The target was an SRPBCC family protein from Actinomycetes, possibly a single domain of it. The binding site combined a largely hydrophobic helical surface with neighbouring strands and loops.

Target sequence: MGAFELTREIARDPATVWGVLGDVERTPEWYEAIVRVTPLAAPAVDAGAGARFELVRALPGGQAINVVEVTEFEPLERLTLTSRSGPTPFTYRYSLEPSPTGTRLTLHGDISAEGLSGPAGLLGPLATPLFKNGMRTNLGVLARLVEGS

Starting binder, an 83-residue minibinder: DRDEAEELRRTFKIVFEILKRRAGDSDSEEFDKLENRVFRALEGGNDELAFDIFLHFAPKFGGRGRRRRRRRRRRRRRRRRRR

The predicted pose of the binder on its target:
Amino acid sequence: MGAFELTREIARDPATVWGVLGDVERTPEWYEAIVRVTPLAAPAVDAGAGARFELVRALPGGQAINVVEVTEFEPLERLTLTSRSGPTPFTYRYSLEPSPTGTRLTLHGDISAEGLSGPAGLLGPLATPLFKNGMRTNLGVLARLVEGS
Amino acid sequence: DRDEAEELRRTFKIVFEILKRRAGDSDSEEFDKLENRVFRALEGGNDELAFDIFLHFAPKFGGRGRRRRRRRRRRRRRRRRRR
């Protein structure tokens, strides 16, 4: 339903950035809301495509659990995570390119708000900018984490 | 940024007002608790978390009502009935 794009320069080479970004189990180190990642199935191939993970967010009053699948996996170049569950299914596609100062990370997010009904539909127009702002913050943490290594 | 944060807070207030009005007394306490959790996240500046809280804990309209989980009442079995 809504799409956004973020671009971030990171002052480290693509292999160093990939060592964190491409390892989905390290996501809690930089993605603020996620506290645990647990593999659910072995990938059918070594490249990681088809791998599924359970992502746990610690929320007041309980845990929120999402299942995501790696739908694209190209080491040093691309990681795509797709979630088809919940009221806002999403696809986050991360791309890495070398740049003169290190790495240019691009995130393309595509978020469906089709599961928002009734009065919650008033939040639909706000969902995309809200997720974009959250991911901008997360990418900042990722950059600082990698640059501090 | 500031204007977006205020618009988000205002929109959530409207949504909760409508939900509580339509739910009547039976779910009012539950929606009050959810509203408190959402607004605490908004006050902390974590808009994504606020949205996640709302989406994961607010029931979707259009379906049937919540299926009552079969709650096994803690039965006070008097073991002194016999023996």
């Amino acid at each position: 339903m809504g799409a956004f794009e973020l671009t971030r320069e990171i002052a480290r080479d693509p292999a160093t950035v990939w060592g964190v970004l491409g390892d989905v189990e390290r996501t809690p180190e930089w993605y603020e809301a996620i506290v645990r990642v647990t593999p659910l199935a072995a990938p059918a191939v070594d490249a990681g495509a088809g791998a599924r993970f359970e992502l746990v967010r610690a929320l007041p009053g309980g845990q929120a659990i999402n299942v995501v699948e790696v739908t694209e996996f190209e080491p040093l170049e691309r990681l795509t995570l797709t979630s088809r569950s919940g009221p806002t299914p999403f696809t986050y596609r991360y791309s890495l390119e070398p740049s003169p100062t290190g790495t240019r990370l691009t995130l393309h997010g595509d978020i469906s708000a089709e599961g928002l009904s009734g009065p919650a539909g008033l939040l639909g127009p706000l969902a995309t900018p809200l997720f974009k702002n959250g991911m901008r913050t997360n990418l900042g943490v990722l950059a600082r984490l990698v640059e501090g290594s | 940024d500031r204007d977006e944060a205020e618009e988000l807070r205002r929109t959530f207030k409207i949504v909760f007002e409508i939900l509580k009005r339509r739910a009547g007394d039976s779910d009012s306490e539950e929606f009050d608790k959810l509203e408190n959790r959402v607004f605490r996240a908004l006050e902390g500046g974590n808009d994504e978390l606020a949205f996640d809280i709302f989406l994961h804990f607010a029931p979707k309209f259009g379906g049937r009502g919540r299926r009552r989980r079969r709650r096994r009442r803690r039965r006070r079995r008097r073991r002194r009935r016999r023996r």

At the outset, the binder's first helix lay along target Pro119, Leu122, Leu123, Leu126 and Leu130. Its third helix reached from target Leu130 and Phe131 across to Pro87, Thr88 and the stretch from Arg57 to Ala64. Nothing was tested at the bench, so all structures and binding effects described here are model predictions.

The first round, F51S/I53Y, was predicted to impair binding. Binder Phe51 had rested against target Leu123, Ala127, Leu130 and Phe131, and binder Ile53 against target Pro60. The variant could not be placed reliably. A small, polar serine would probably leave that hydrophobic patch uncovered, although the tyrosine may have contributed too. The starting design was kept.

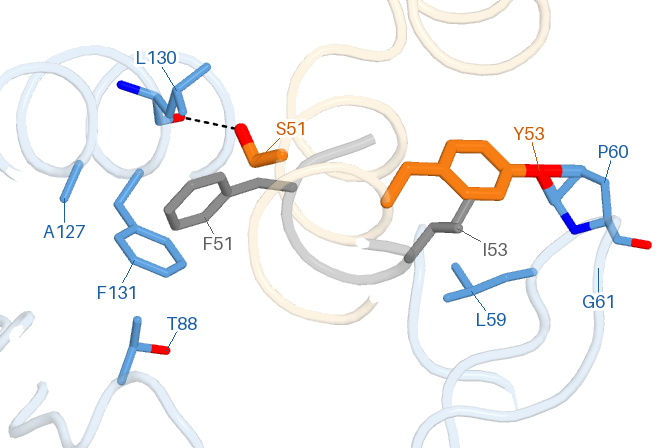
F51S/I53Y near target Pro60, Ala127, Leu130 and Phe131, with old side chains in gray, new ones in orange and target residues in blue. Dashes in these pictures mark polar contacts in a single prediction; only those that persist from model to model count as bonds in the text.

With L55M/F61S, predicted binding was essentially unchanged. Binder Met55 met target Pro87, Thr88 and Leu116 just as leucine had, as suits a similarly sized nonpolar residue. Ser61 grazed target Ser117, where phenylalanine had made no lasting contact. Some packing was gained elsewhere, while binder Glu48 lost a hydrogen bond to target Tyr31. Neither replacement was adopted.

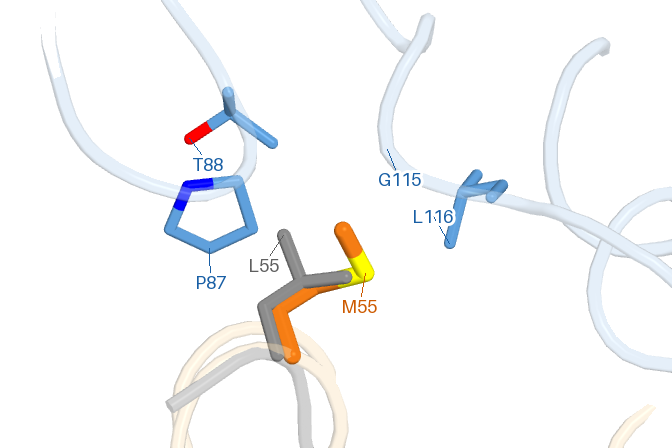
L55M beside target Pro87, Thr88 and Leu116.

F51H, made alone, was computed to be unfavorable. Histidine kept a ring at binder position 51, yet the complex no longer had a well-defined pose. The target's leucines and Phe131 apparently needed a nonpolar partner, and a smaller ring bearing polar nitrogens was a poor substitute.

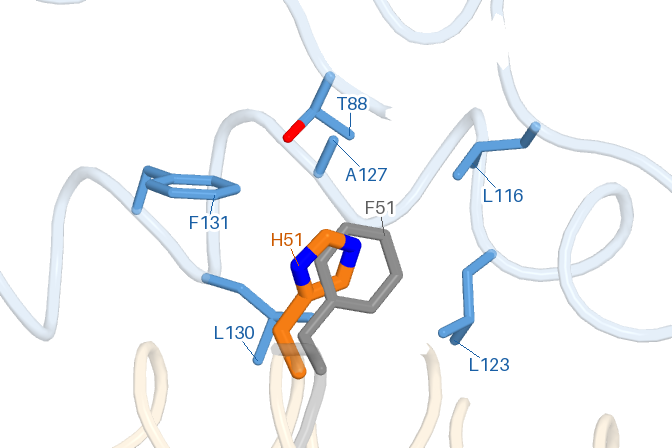
F51H among target Leu123, Ala127, Leu130 and Phe131.

The E7F variant was expected to be a weaker binder. Binder Glu7 had leaned on target Leu126, so a hydrophobic replacement might have seemed suitable, but no trustworthy pose emerged. The rigid ring may have fitted less easily than glutamate's flexible chain, though there were no new contacts to check this against.

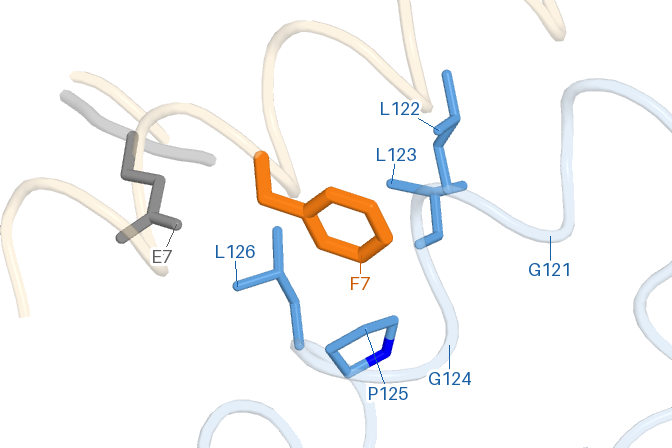
E7F near target Leu122, Leu123 and Leu126, with the variant laid onto the earlier design's pose.

R37A/L49M left predicted binding about where it was. In the binder's second helix, alanine gave up the contact Arg37 had made with target Pro60. Binder Met49 only brushed target Ala58, whereas leucine had sat against target Leu59. Neither original contact seemed essential, and the pair was set aside.

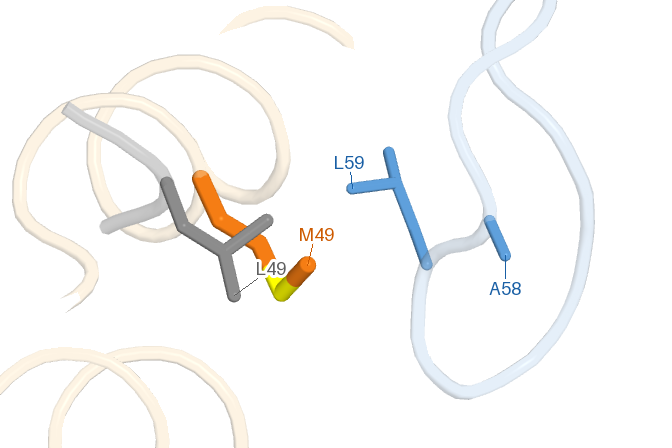
L49M beside target Ala58 and Leu59.

I18Y was predicted to impair binding. Binder Ile18 had touched target Pro119, and with tyrosine there the binder's placement became uncertain. The larger ring may have crowded this end of the helical surface. The starting design remained the best design so far.

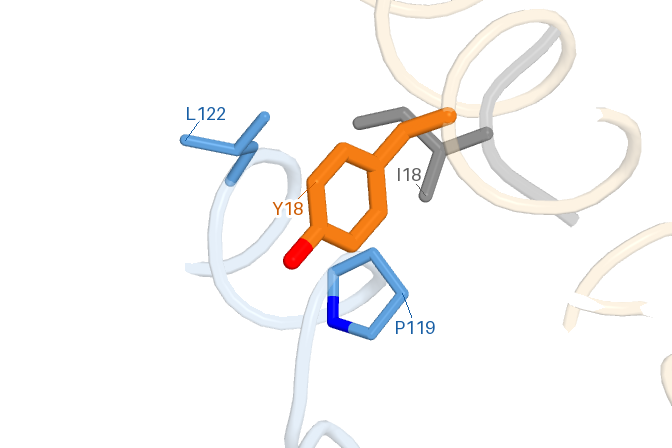
I18Y near target Pro119 and Leu122.

For L19Y/L55A, predicted binding was improved. Binder Tyr19 kept leucine's contact with target Pro119, and aromatic rings often stack well against proline. Binder Ala55 retained target Pro87 but let go of Thr88 and Leu116, and the hydrogen bond from binder Glu48 to target Tyr31 disappeared. The contacts did not clearly explain the gain, nor could it be assigned to either replacement. Both were carried forward.

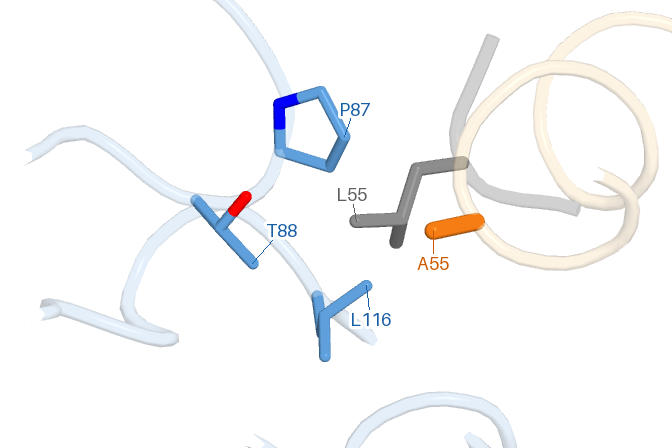
L55A beside target Pro87, Thr88 and Leu116.

R22F made no appreciable difference to predicted binding. Binder Arg22 had reached target Pro119, whereas phenylalanine found no steady partner. The position appeared peripheral, and arginine stayed.

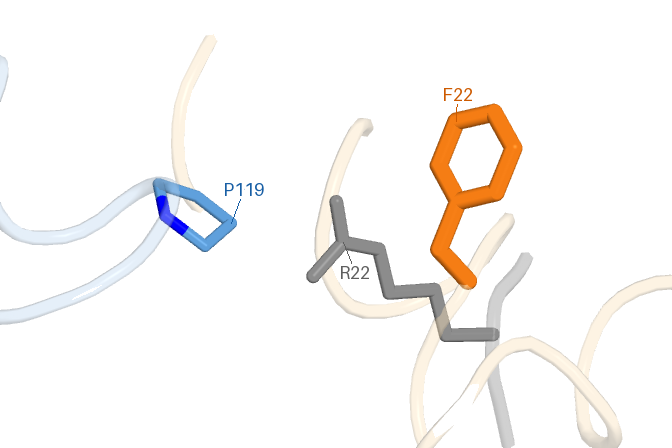
R22F near target Pro119.

The E48L variant was expected to be a stronger binder. In the best design so far, binder Glu48 had lain against target Gly134 alone. Leucine kept that contact and added target Leu130 and Phe131, while binder Asn46 regained a hydrogen bond to target Glu32. Exchanging a carboxylate for a nonpolar side chain probably extended the hydrophobic core around binder Phe51. The replacement was kept.

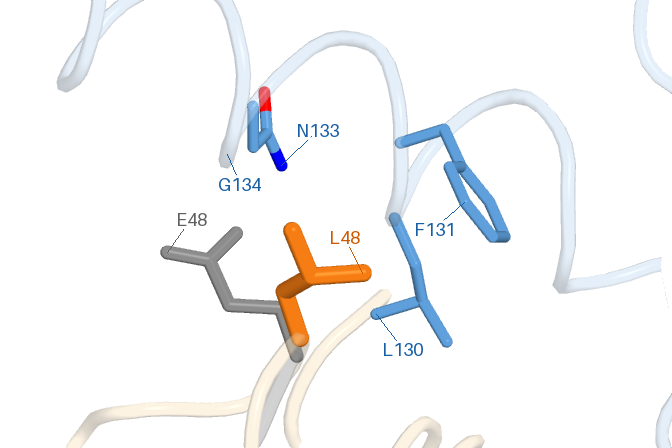
E48L against target Leu130, Phe131 and Gly134.

F51D/H56Q was computed to be strongly unfavorable. By then, binder Phe51 touched target Thr88 and Leu116 as well as its original partners. Binder His56 lay against target Leu59 and Ala64 and formed a hydrogen bond to the backbone of target Gln63. The variant had no dependable pose. Placing a charge in the hydrophobic core was the likely main cost, although losing histidine may have added to it.

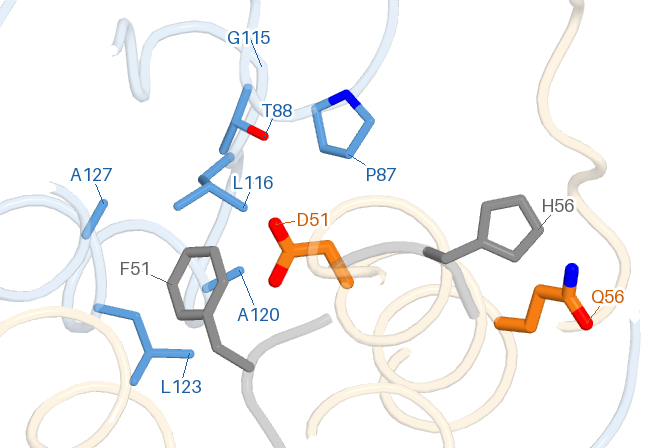
F51D/H56Q near target Pro87, Thr88, Leu116 and Leu123, with the variant laid onto the earlier design's pose.

Predicted binding was reduced by E4K/F51I. Binder Ile51 still met target Leu123, Leu130 and Phe131, but no longer Thr88, Leu116 or Ala127. Binder Lys4 lost glutamate's faint contact with target Pro129 and Asn133, and the Asn46 hydrogen bond to target Glu32 also went. Isoleucine seemed greasy enough to preserve a pose but too small to fill the space, though the lysine's share was not separated.

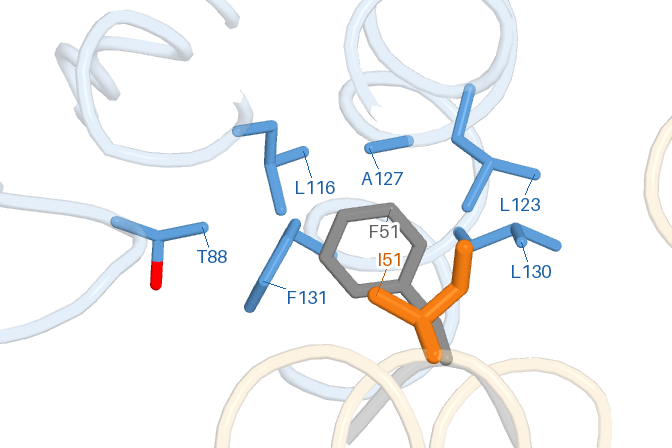
F51I among target Thr88, Leu116, Leu123, Ala127, Leu130 and Phe131.

T11Y/D47K was expected to give a weaker binder. Binder Thr11 had nestled among target Leu122, Leu123 and Leu126, and tyrosine lost Leu122 despite its greater size. Binder Lys47 made fuller contact with target Leu130 than aspartate had. Either a poorly fitting ring or the charge reversal could have been responsible, and both were dropped.

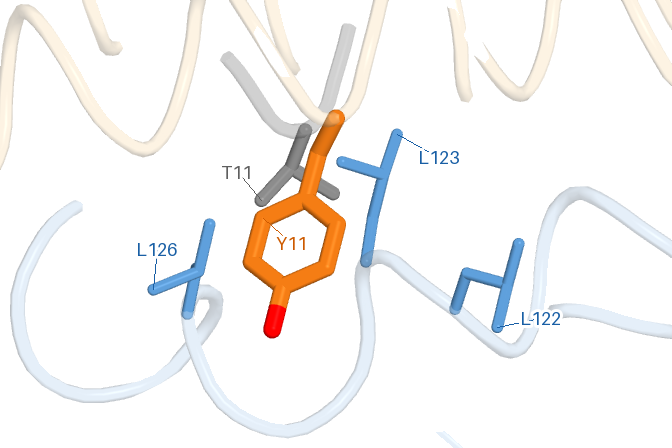
T11Y beside target Leu122, Leu123 and Leu126.

D52K/F57K was predicted to impair binding severely. Binder Asp52 had formed a salt bridge with target Arg57 and touched target Leu59, while binder Phe57 had covered target Leu59, Gly61 and Gly62. No reliable pose was found. One lysine would have faced a like charge and the other would have removed an aromatic cover, so both plausibly did harm.

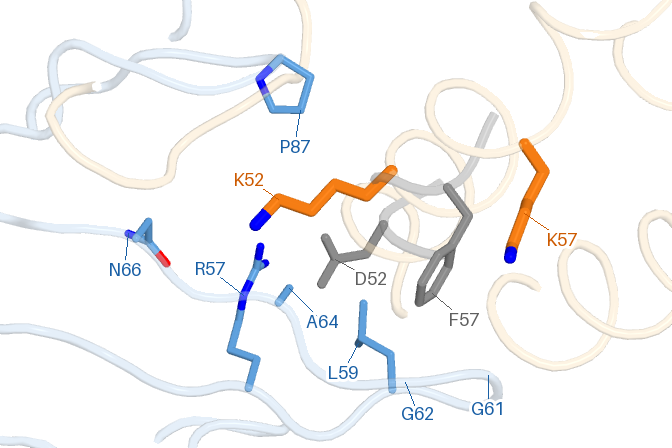
D52K/F57K near target Arg57, Leu59, Gly61 and Gly62, with the variant laid onto the earlier design's pose.

E4L/R79K was computed to be favorable. Where binder Glu4 had only skimmed target Pro129 and Asn133, leucine settled against Pro129 and Leu130. Binder Thr11 lost target Leu126, and binder Leu48 lost target Gly134. Position 79, in the binder's arginine-rich tail, stayed clear of the target with either residue. The added hydrophobic contact was the more plausible cause, although it was not tested alone. Both replacements entered the best design so far.

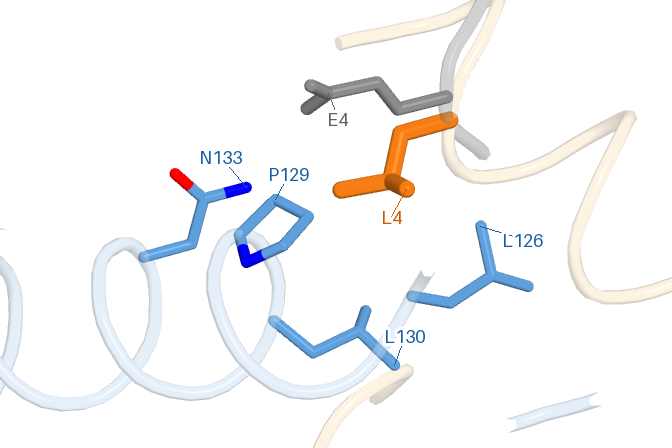
E4L near target Leu126, Pro129, Leu130 and Asn133.

With D1E/R37Q, predicted binding was reduced. Binder Asp1 had formed a hydrogen bond to target Asn133, which the longer glutamate did not reproduce. Binder Gln37 kept target Pro60 but lost Gly61. The contacts shed in the previous round returned, while binder Arg22 left target Pro119. Since alanine at position 37 had been tolerated in an earlier pair, the lost hydrogen bond was a reasonable but unproven suspect.

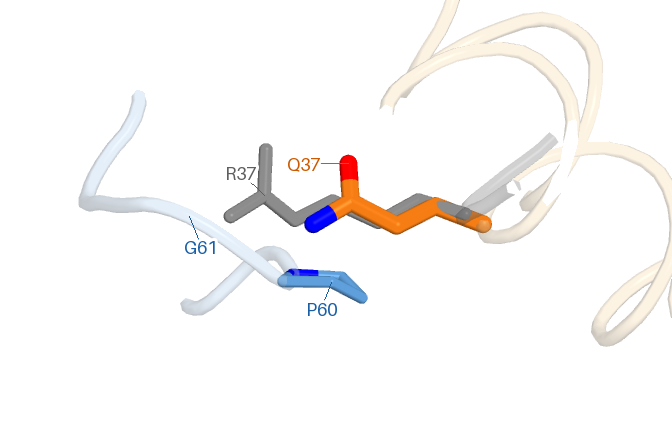
R37Q beside target Pro60 and Gly61.

R82N was computed to be roughly neutral. Neither arginine nor asparagine at this position in the binder's tail made lasting contact with the target, and the replacement was not taken up in this round.

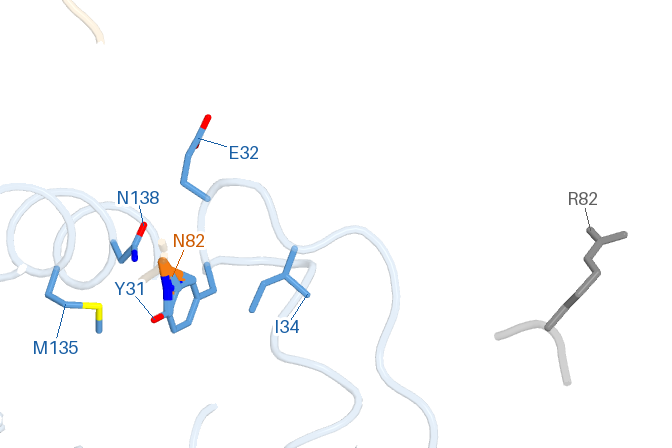
R82N with target Tyr31, Glu32, Ile34, Met135 and Asn138, the old binder laid onto the new pose.

I53T/R82N was predicted to improve binding. Binder Ile53 had pressed against target Pro60. Threonine touched target Leu59 and Pro60 only lightly, and binder Leu49 now came against Pro60. Asn82 again made no steady contact and had been neutral alone, so the gain most likely came from Thr53. The smaller side chain perhaps let the target loop settle against the third helix. Both were carried forward.

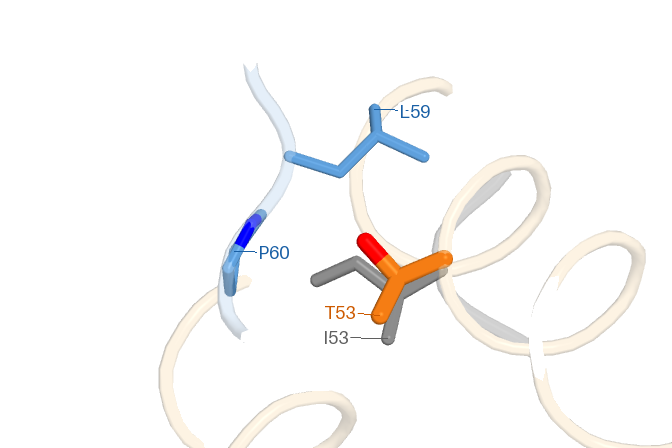
I53T beside target Leu59 and Pro60.

Predicted binding was about the same with R37Y/G62D. Binder Tyr37 met target Pro60 and Gly61, as arginine had. Binder Asp62 just reached target Ser117 and Pro119, where glycine had made no steady contact. The pair seemed to add little useful surface and was not kept.

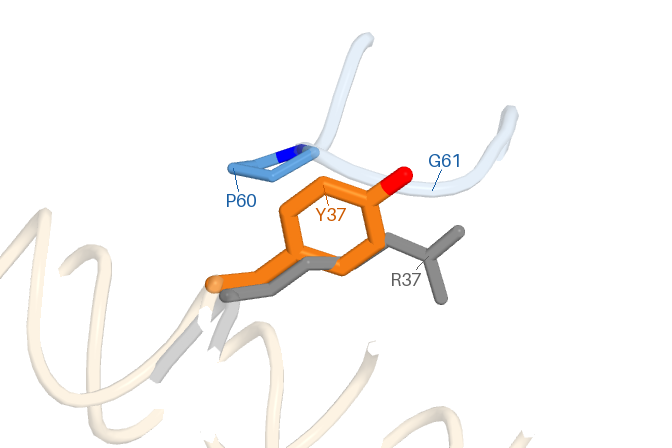
R37Y, from the R37Y/G62D variant, beside target Pro60 and Gly61.

The R37Y/P59E variant was expected to be a weaker binder. Binder Tyr37 again preserved arginine's contacts, and binder Glu59 grazed target Pro87, which proline had not steadily touched. Binder Leu48 also regained target Gly134, so the contacts did not explain the decline. Because tyrosine had been tolerated in the preceding pair, removing the proline was the likelier cause, perhaps through a change in the shape of the third helix.

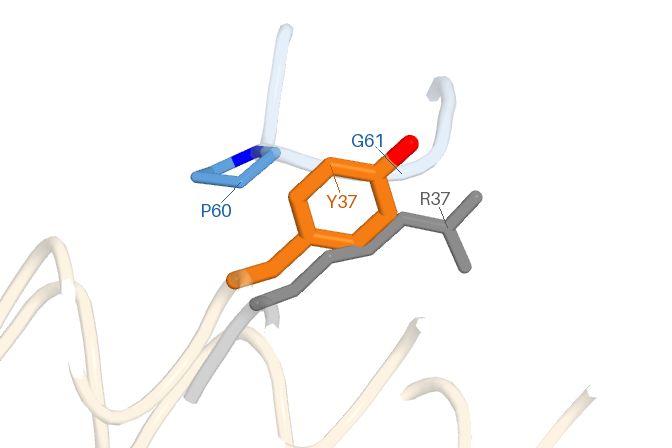
R37Y, from the R37Y/P59E variant, beside target Pro60 and Gly61.

The best design overall carried E4L/L19Y/E48L/I53T/L55A/R79K/R82N. It was expected to be a much stronger binder than the starting design, and its interface was modelled with confidence.

Final sequence: DRDLAEELRRTFKIVFEIYKRRAGDSDSEEFDKLENRVFRALEGGNDLLAFDTFAHFAPKFGGRGRRRRRRRRRRRRRKRRNR

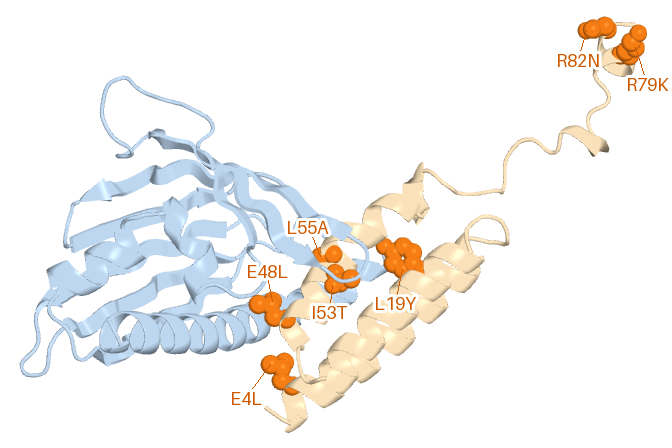
The whole final complex, with the target in pale blue, the binder in pale orange and side chains that differ from the start as orange spheres.

For this target, the predictions favored a continuous nonpolar face over the helical surface. Its centre was binder Phe51, spanning target Thr88, Leu116, Leu123, Ala127, Leu130 and Phe131, and every variant that made this residue smaller, polar or charged fared worse. Leucine at binder position 48, and probably at position 4, extended that face toward target Pro129, Leu130 and Phe131. Binder Leu8, Phe12, Val15 and Phe54 completed it but were never varied. Along the first helix, the predictions favored keeping Glu7, Thr11 and Ile18 over introducing aromatic rings, while tyrosine was accommodated at position 19 beside target Pro119.

Toward the target's strands and loops, the favored arrangement had an acidic binder residue at position 52 facing target Arg57, with binder His56 and Phe57 against target Leu59 and small side chains at binder positions 53 and 55. Binder Asp1 and Asn46 supplied hydrogen bonds to target Asn133 and Glu32, and binder Pro59 seemed worth retaining. Most of these preferences rested on paired replacements and were correspondingly less certain. Binder positions 22, 37 and 82 appeared tolerant. The largest predicted losses came with variants that put a charge in place of Phe51, or lysines in place of Asp52 and Phe57.